Designing a minibinder for UPF0251 protein GX764_07965

How can a small helical protein grip a surface that is both greasy and charged? The mostly helical site considered here, on UPF0251 protein GX764_07965, mixes the two. Burying nonpolar side chains is generally favorable, but taking water away from a charged group has a cost unless a suitable partner replaces it.

The target sequence, which may be one domain of the protein: MPRPKKCRRVEYMPTLTYFKPAGVPLRELEEVRLTVEELEAVRLKDLEGLDQEDCAARMAISRPTFQRLLTEARTKIAEAFVQGKAIRIEGGHFTISGSPQGHGHGHGRGAGNGRRFRGR

The starting binder, 92 residues long: SRRFRRRARRALALLDRAIRRAEDPEVRRLLEELRRLLREEVRASPGSREVFRLLGAVILEVRQHEDDPSPKTVRVFRLIVRRLEERRRRRQ

Co-folded model of the target and the binder:
Amino acid sequence: MPRPKKCRRVEYMPTLTYFKPAGVPLRELEEVRLTVEELEAVRLKDLEGLDQEDCAARMAISRPTFQRLLTEARTKIAEAFVQGKAIRIEGGHFTISGSPQGHGHGHGRGAGNGRRFRGR
Amino acid sequence: SRRFRRRARRALALLDRAIRRAEDPEVRRLLEELRRLLREEVRASPGSREVFRLLGAVILEVRQHEDDPSPKTVRVFRLIVRRLEERRRRRQ
């Protein structure tokens, strides 16, 4: 009974998707790509401070899957900081949810009237 | 600046905790070296944009190491140490 790996729930879609280090010339600037759900994992764990089980429930994924997602995201961000790379947030497989409770609903759609979501 | 000092205190506090909790002597020695170099660089280059980023990297990697120790986190700690050593050499 594996859960599909494509139904990650994301509660916030970022509006700023490109972050560059100051003082690095553009022609020397390399990028690290962070998916939308990788950013969400960092947001829930490192900004909101939830434990891993609650984070996983809010994203509608297993705790082991959340742990791998968070590890990848943190490693990418830390290496970007150390090596002076830009971070571009794009891509991923997710659905948008507006649920504030985080009770781990398994497949919320964040569908708004007439809104189109990118990153799928 | 106030943001720089706050981040520096946070990074060093997390690092102190990680050193106390380290079970592997080689990891503990690495973290102790990181703490020493980071403390020196914070004093030598207050407000530096690069040092500000390195402090952020330390915070992230200590949190990651606490959540799930792995060779990847140790490798990132070594990269940070190497960068701090390079900065120190350029100051001399």
């Amino acid at each position: 009974m594996p859960r599909p790996k494509k139904c990650r729930r994301v509660e916030y879609m970022p509006t700023l998707t490109y972050f560059k280090p100051a003082g690095v010339p553009l022609r020397e600037l390399e990028e690290v790509r962070l998916t939308v759900e990788e950013l969400e994992a960092v947001r829930l764990k490192d900004l909101e401070g939830l434990d891993q089980e609650d984070c996983a429930a809010r994203m509608a994924i297993s705790r082991p899957t959340f742990q791998r997602l968070l590890t990848e995201a943190r490693t990418k961000i830390a290496e970007a900081f150390v090596q002076g790379k830009a971070i571009r947030i794009e891509g991923g497989h997710f659905t948008i949810s507006g649920s504030p409770q985080g009770h781990g609903h398994g497949h919320g759609r964040g569908a708004g009237n007439g809104r189109r979501f990118r990153g799928r | 600046s106030r943001r720089f000092r706050r981040r520096a205190r946070r990074a060093l506090a997390l690092l102190d905790r990680a050193i106390r909790r380290a079970e592997d002597p080689e990891v503990r020695r690495l973290l102790e070296e990181l703490r020493r170099l980071l403390r020196e660089e914070v004093r030598a280059s207050p407000g530096s944009r690069e040092v500000f980023r390195l402090l952020g990297a330390v915070i992230l990697e200590v949190r990651q190491h606490e959540d799930d120790p792995s060779p990847k986190t140790v490798r990132v700690f070594r990269l940070i140490v190497r960068r701090l050593e390079e900065r120190r050499r350029r100051r001399q």

The target's nonpolar residues at this site include I77, A78, F81 and V82, and its charged ones include D46, E72, R74 and E79. Every structure and every effect on binding described here is computed, not measured. Each design is made from the best design so far and compared with it.

1. Does H65W represent an improvement in predicted binding? Yes, a large one. The starting binder has no reliable placement on the target, but with tryptophan at this position on helix 3 it settles into one. W65 itself makes no steady contact with the target, so contacts do not explain the gain. H65W is carried forward.

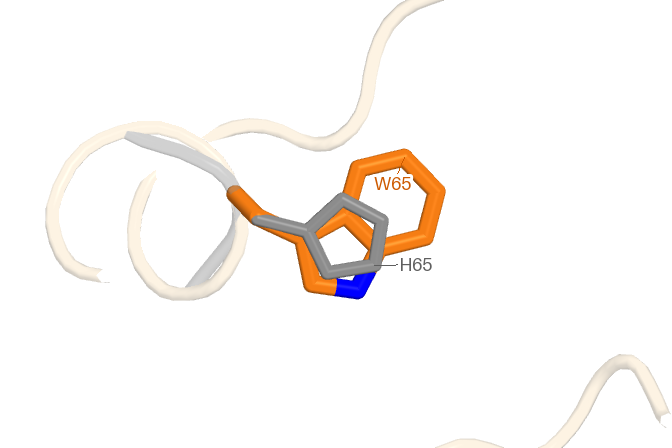
H65W is shown with the old side chain gray and the new one orange; target residues are blue in close-ups, though none is near enough to draw here. Dashes in these pictures mark polar contacts in a single prediction; the discussion ignores those that don't recur across predictions.

2. Does D67E help or hurt? It is predicted to hurt badly. The binder's D67, on helix 3, forms a salt bridge with target R74, and with glutamate there the complex becomes uncertain. Glutamate keeps the negative charge but is one methylene longer, which suggests that the placement of the charge matters.

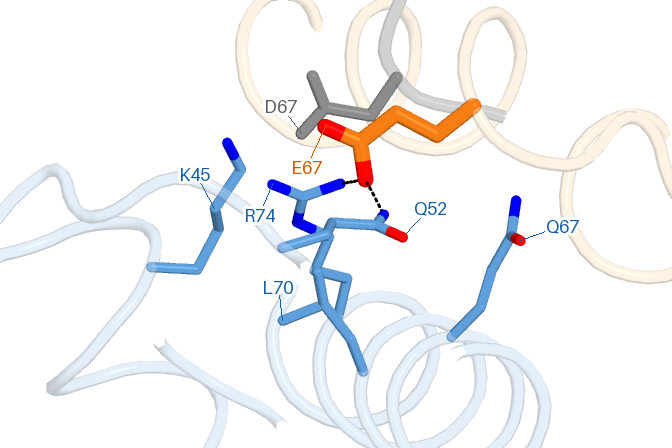
D67E is shown with target K45, Q52, Q67, L70 and R74.

3. Does R63E/D68N make this a weaker binder? Yes, far weaker in the prediction, with no dependable docking. Binder R63 on helix 3 forms a salt bridge with target D46, while binder D68, in the following loop, only grazes target Q67 and T71. Putting an acid opposite D46 could turn attraction into repulsion, but neither substitution is tested alone.

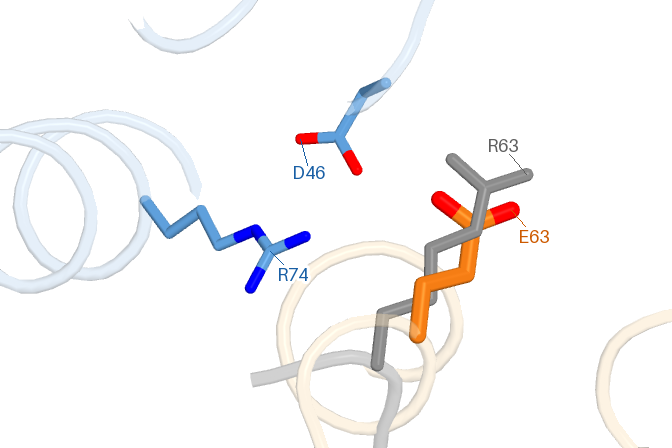
R63E is laid onto the earlier design's pose, beside target D46 and R74.

4. Is L60F/L79V an improvement? No, it is a large predicted regression, and the binder loses its defined position. Binder L60 on helix 3 nestles against target I77 and F81, whereas binder L79 on helix 4 just brushes target V82 and Q83. Both replacements are still hydrophobic, so shape is a likely problem, though it could lie at either position.

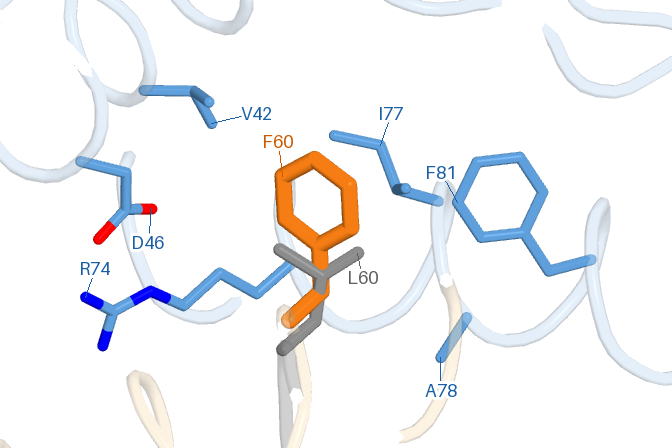
L60F is shown among target V42, D46, R74, I77, A78 and F81.

5. Does K72R help or hurt? It hurts predicted binding. Binder K72 on helix 4 forms a salt bridge with target E72. Arginine keeps that bridge and also rests against target T75, so the contacts do not account for the decline. An added contact need not mean a better design.

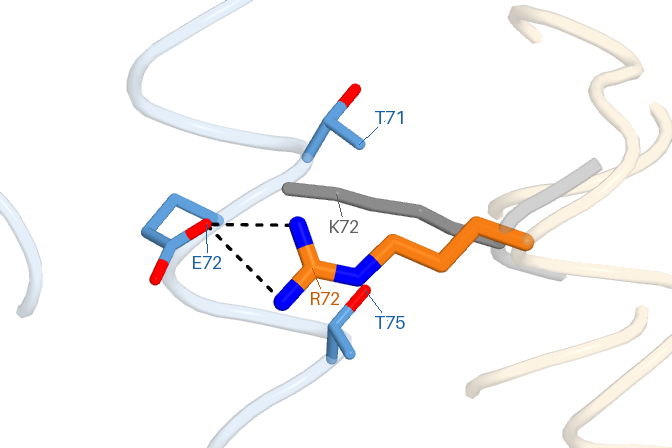
The binder's K72R is shown with target T71, E72 and T75.

6. Does V76Y/L79Q weaken the binder? Yes, it is predicted to be much weaker, and its placement becomes unreliable. On helix 4, binder V76 lightly touches target T75, A78 and E79, and binder L79 skims target V82 and Q83. Tyrosine may be too bulky, or glutamine may remove useful nonpolar surface, but this design cannot separate the two.

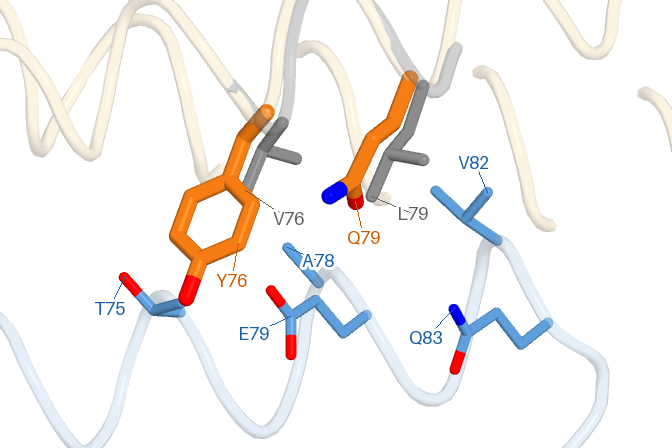
V76Y/L79Q is laid onto the earlier design's pose, with target T75, A78, E79, V82 and Q83.

7. Does E61W/D68Q improve binding? No, the computed result is a large regression, with no settled complex. Binder E61 on helix 3 lies against target A78, and binder D68 in the loop has only glancing contact with target Q67 and T71. A rigid indole ring might crowd the target helix, although the loop substitution could also be responsible.

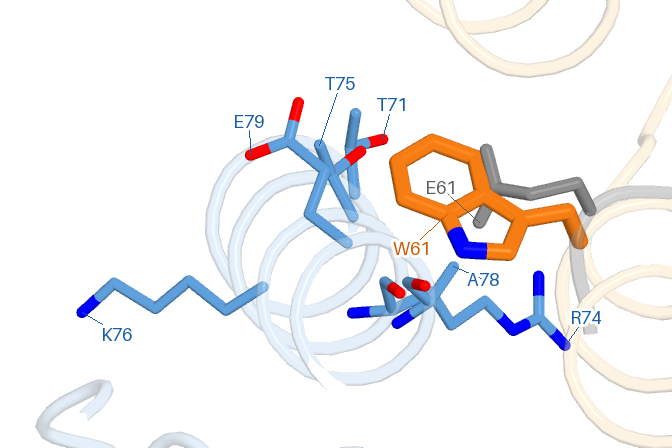
E61W is laid onto the earlier design's pose, near target residues including R74, T75 and A78.

8. Does A57L help or hurt? It hurts severely in the prediction. Binder A57 on helix 3 fits its methyl group against target A78 and F81, and with leucine no convincing arrangement emerges. The helices probably approach too closely here for the larger side chain, however well its greasy character suits the surroundings.

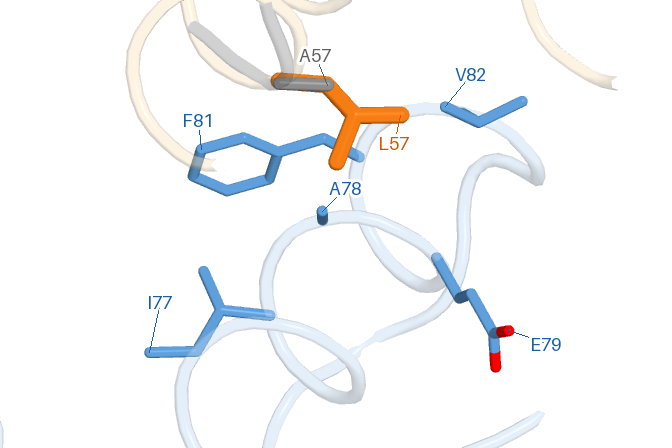
A57L is laid onto the earlier design's pose, with target I77, A78, E79, F81 and V82.

9. Does D67Q give a weaker binder? Yes, a far weaker one is predicted, with no secure position on the target. Glutamine can form hydrogen bonds, but it cannot reproduce the salt bridge from binder D67 to target R74. It is both neutral and longer than aspartate, and either difference could matter.

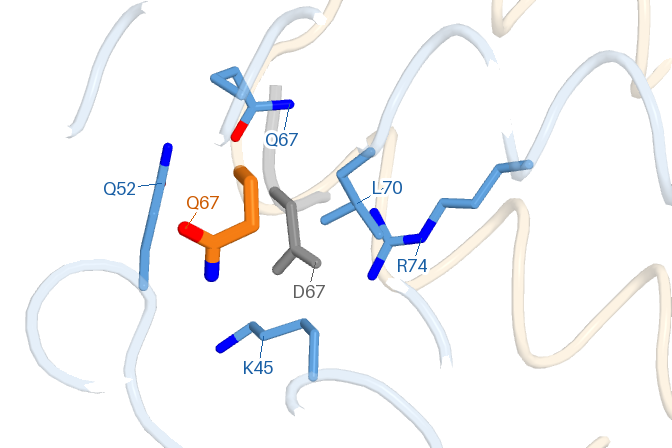
D67Q is shown with target K45, Q52, Q67, L70 and R74.

10. Is D67N an improvement? No, predicted binding regresses sharply, and the docking is again uncertain. Asparagine is nearly the size of aspartate but offers target R74 no negative charge. Taken with D67E and D67Q, this suggests that binder position 67 needs both the charge and the short reach.

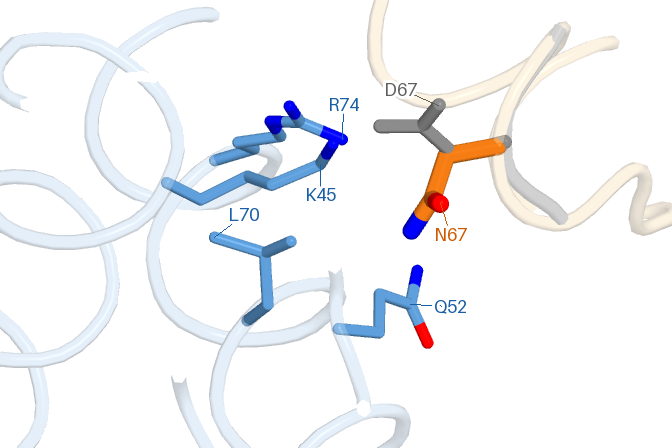
D67N is laid onto the earlier design's pose, beside target K45, Q52, L70 and R74.

11. Does E61M help or hurt? It is predicted to help. Binder E61 leans on target A78, and methionine keeps that contact while also reaching target R74. A flexible, uncharged side chain plausibly suits alanine's methyl group and arginine's hydrocarbon stem, without the cost of partly burying an acid or the bulk of tryptophan. E61M joins H65W in the best design so far.

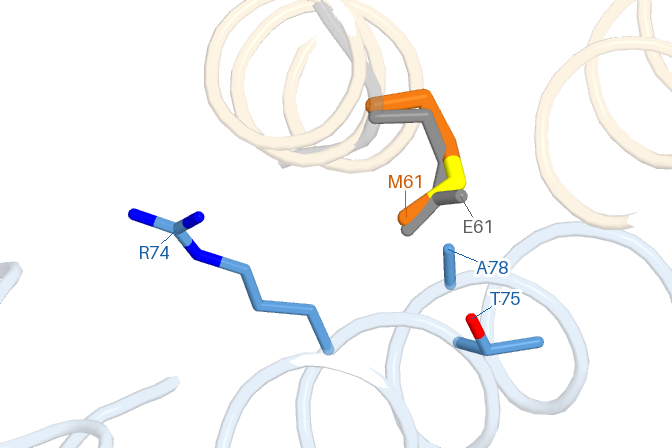
E61M is shown with target R74, T75 and A78.

12. Does Q64S make the binder weaker? Yes, it is computed to be weaker. Binder Q64 on helix 3 lies against target T71 and R74 and hydrogen-bonds to both, while serine only touches R74. Elsewhere, binder M61 meets target T75 and binder D68 gains a hydrogen bond to target T71, but binder R49 leaves target A22 and binder R63 comes close to the like charge of target R74. Serine seems too short to supply glutamine's bonds.

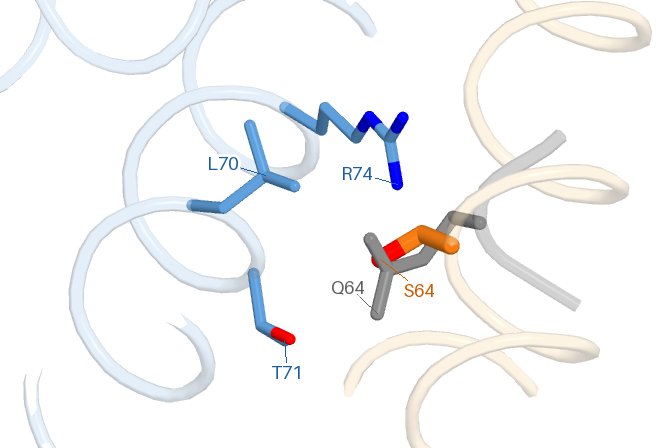
Q64S is shown with target L70, T71 and R74.

13. Does E33R/D67E represent an improvement? No, it is a predicted regression. Binder position 33, on helix 2, has no lasting target contact before or after. Binder E67 keeps the salt bridge to target R74 and adds one to K45 and a hydrogen bond to Q52, while binder R53 gains a hydrogen bond to the backbone of target A22. These gains do not explain the result. It agrees in direction with D67E alone, though E33R may contribute.

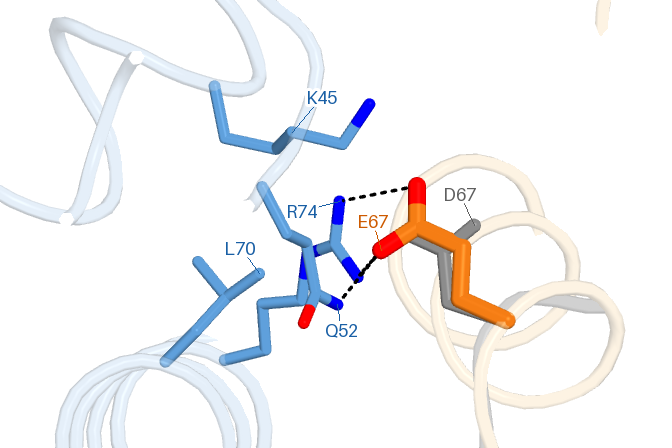
D67E is shown with target K45, Q52, L70 and R74.

14. Does Q64Y help or hurt? It greatly hurts predicted binding, leaving no trustworthy placement. Tyrosine has a hydrogen-bonding group, but at the end of a rigid ring it probably cannot meet target T71 and R74 as the amide of binder Q64 does. With serine also worse, this position appears to depend on glutamine's length and geometry.

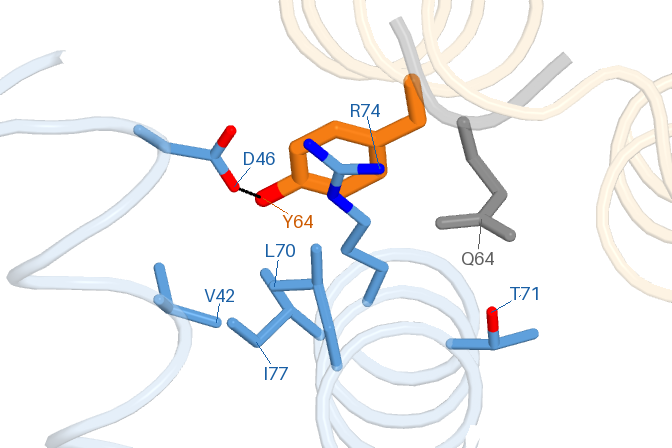
Q64Y is shown among target V42, D46, L70, T71, R74 and I77.

15. Does R7D weaken the binder? No, predicted binding is essentially unchanged. Neither arginine nor aspartate at this helix 1 position holds a steady contact with the target, which may be why even a charge reversal is tolerated. The substitution is not kept.

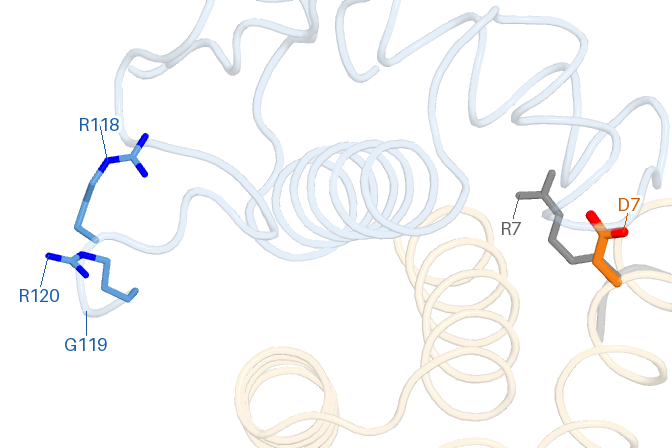
R7D is shown with target R118, G119 and R120.

16. Is I80L an improvement? No, modelled binding is neither better nor worse. Both isoleucine and leucine at this helix 4 position sit against target V82, although binder M61 loses its contact with target R74 in the variant. Aliphatic side chains of the same size seem interchangeable here, and I80 stays.

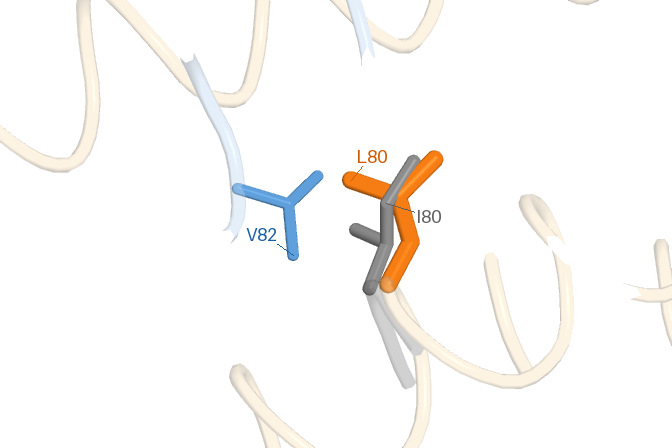
I80L is shown beside target V82.

17. Does G56A/R87L help or hurt? Neither, according to the prediction. Binder G56 on helix 3 scarcely reaches target F81, and alanine makes fuller contact with it. Binder position 87 on helix 4 has no steady target contact in either form, and binder M61 again parts from target R74. The changes may be minor or may cancel, and neither substitution is carried forward.

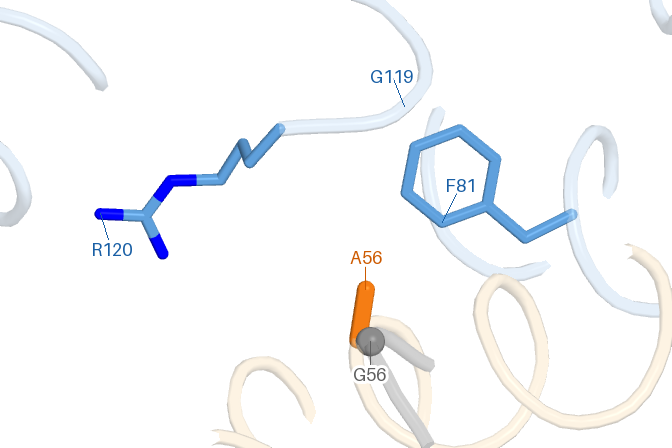
G56A is shown with target F81, G119 and R120.

18. Does G56V/K72R make this a weaker binder? No, it is predicted to be a stronger one. Valine presses against target F81, which glycine hardly reaches. Binder R72 bridges to target E72 and touches T75, as K72 already does in the best design so far. Binder L60 gains contact with target D46, and binder D67 gains a hydrogen bond to target Q52, while binder R49, A57 and M61 lose their contacts with target A22, F81 and R74, respectively. Better coverage of F81 is a plausible explanation, since K72R alone is worse in an earlier background, but no design isolates G56V. Both substitutions are kept.

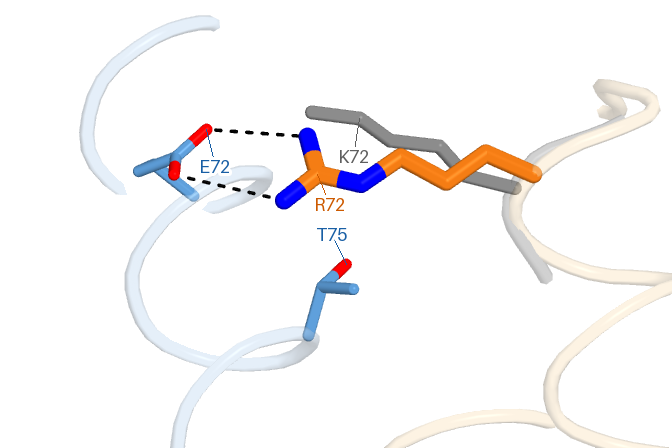
The binder's K72R is shown with target E72 and T75.

19. Does I80F improve binding? No, the prediction is a regression. Phenylalanine meets target V82 just as isoleucine does. Binder A57 regains contact with target F81, while binder D67 loses its hydrogen bond to target Q52. Since leucine is tolerated here, the larger ring may be nudging the binder out of its preferred position.

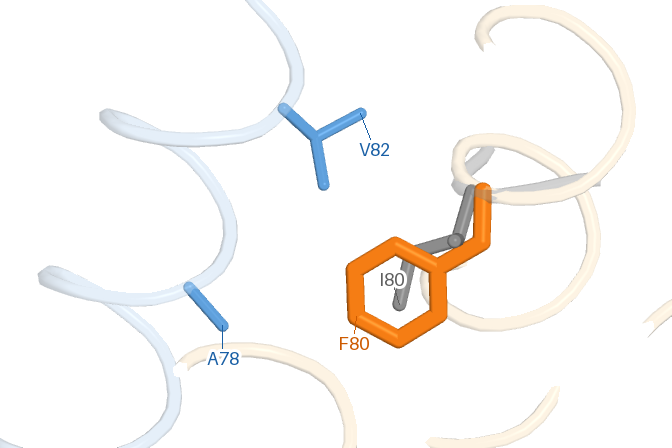
I80F is shown with target A78 and V82.

The best design overall is design 18, which carries G56V/E61M/H65W/K72R. It is predicted to bind far better than the starting binder, and its interface is modelled with confidence.

Its sequence: SRRFRRRARRALALLDRAIRRAEDPEVRRLLEELRRLLREEVRASPGSREVFRLLVAVILMVRQWEDDPSPRTVRVFRLIVRRLEERRRRRQ

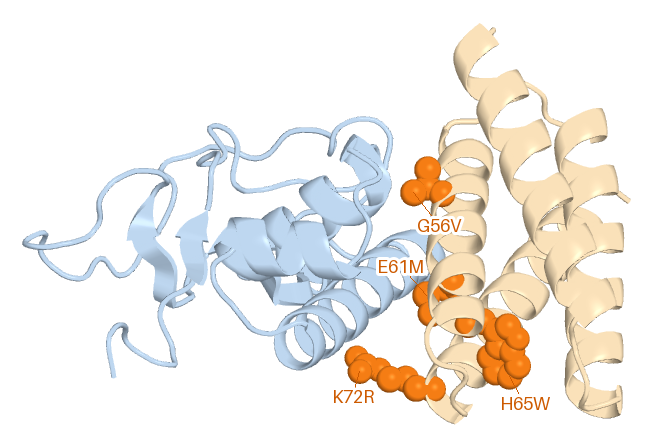
The whole final complex shows the target in pale blue and the binder in pale orange, with the side chains of G56V/E61M/H65W/K72R as orange spheres.

What, then, does this target want from a binder? The predictions favor an interface carried by helix 3 and supported by helix 4. Its nonpolar part places binder V56 and R53 against target F81, binder L54 and I80 against target V82, and binder L60 against target I77, D46 and R74. Opposite target A78, the binder does best with a small alanine at 57 and a flexible methionine at 61, while position 80 prefers an aliphatic side chain to phenylalanine.

For the polar part, the predictions favor a short acid at binder 67 for target R74 and Q52, and glutamine at binder 64 for target T71 and R74. The best design also keeps positive charges at binder 63 and 72, facing target D46 and E72. Tryptophan at binder 65 is strongly favored over histidine despite making no steady contact. The predictions argue against enlarging binder A57, lengthening or neutralizing D67, and replacing Q64 with a much shorter or aromatic side chain. Aromatic residues at binder 60, 61 and 76 and an acid at 63 also deserve caution, though each is tested only alongside another substitution.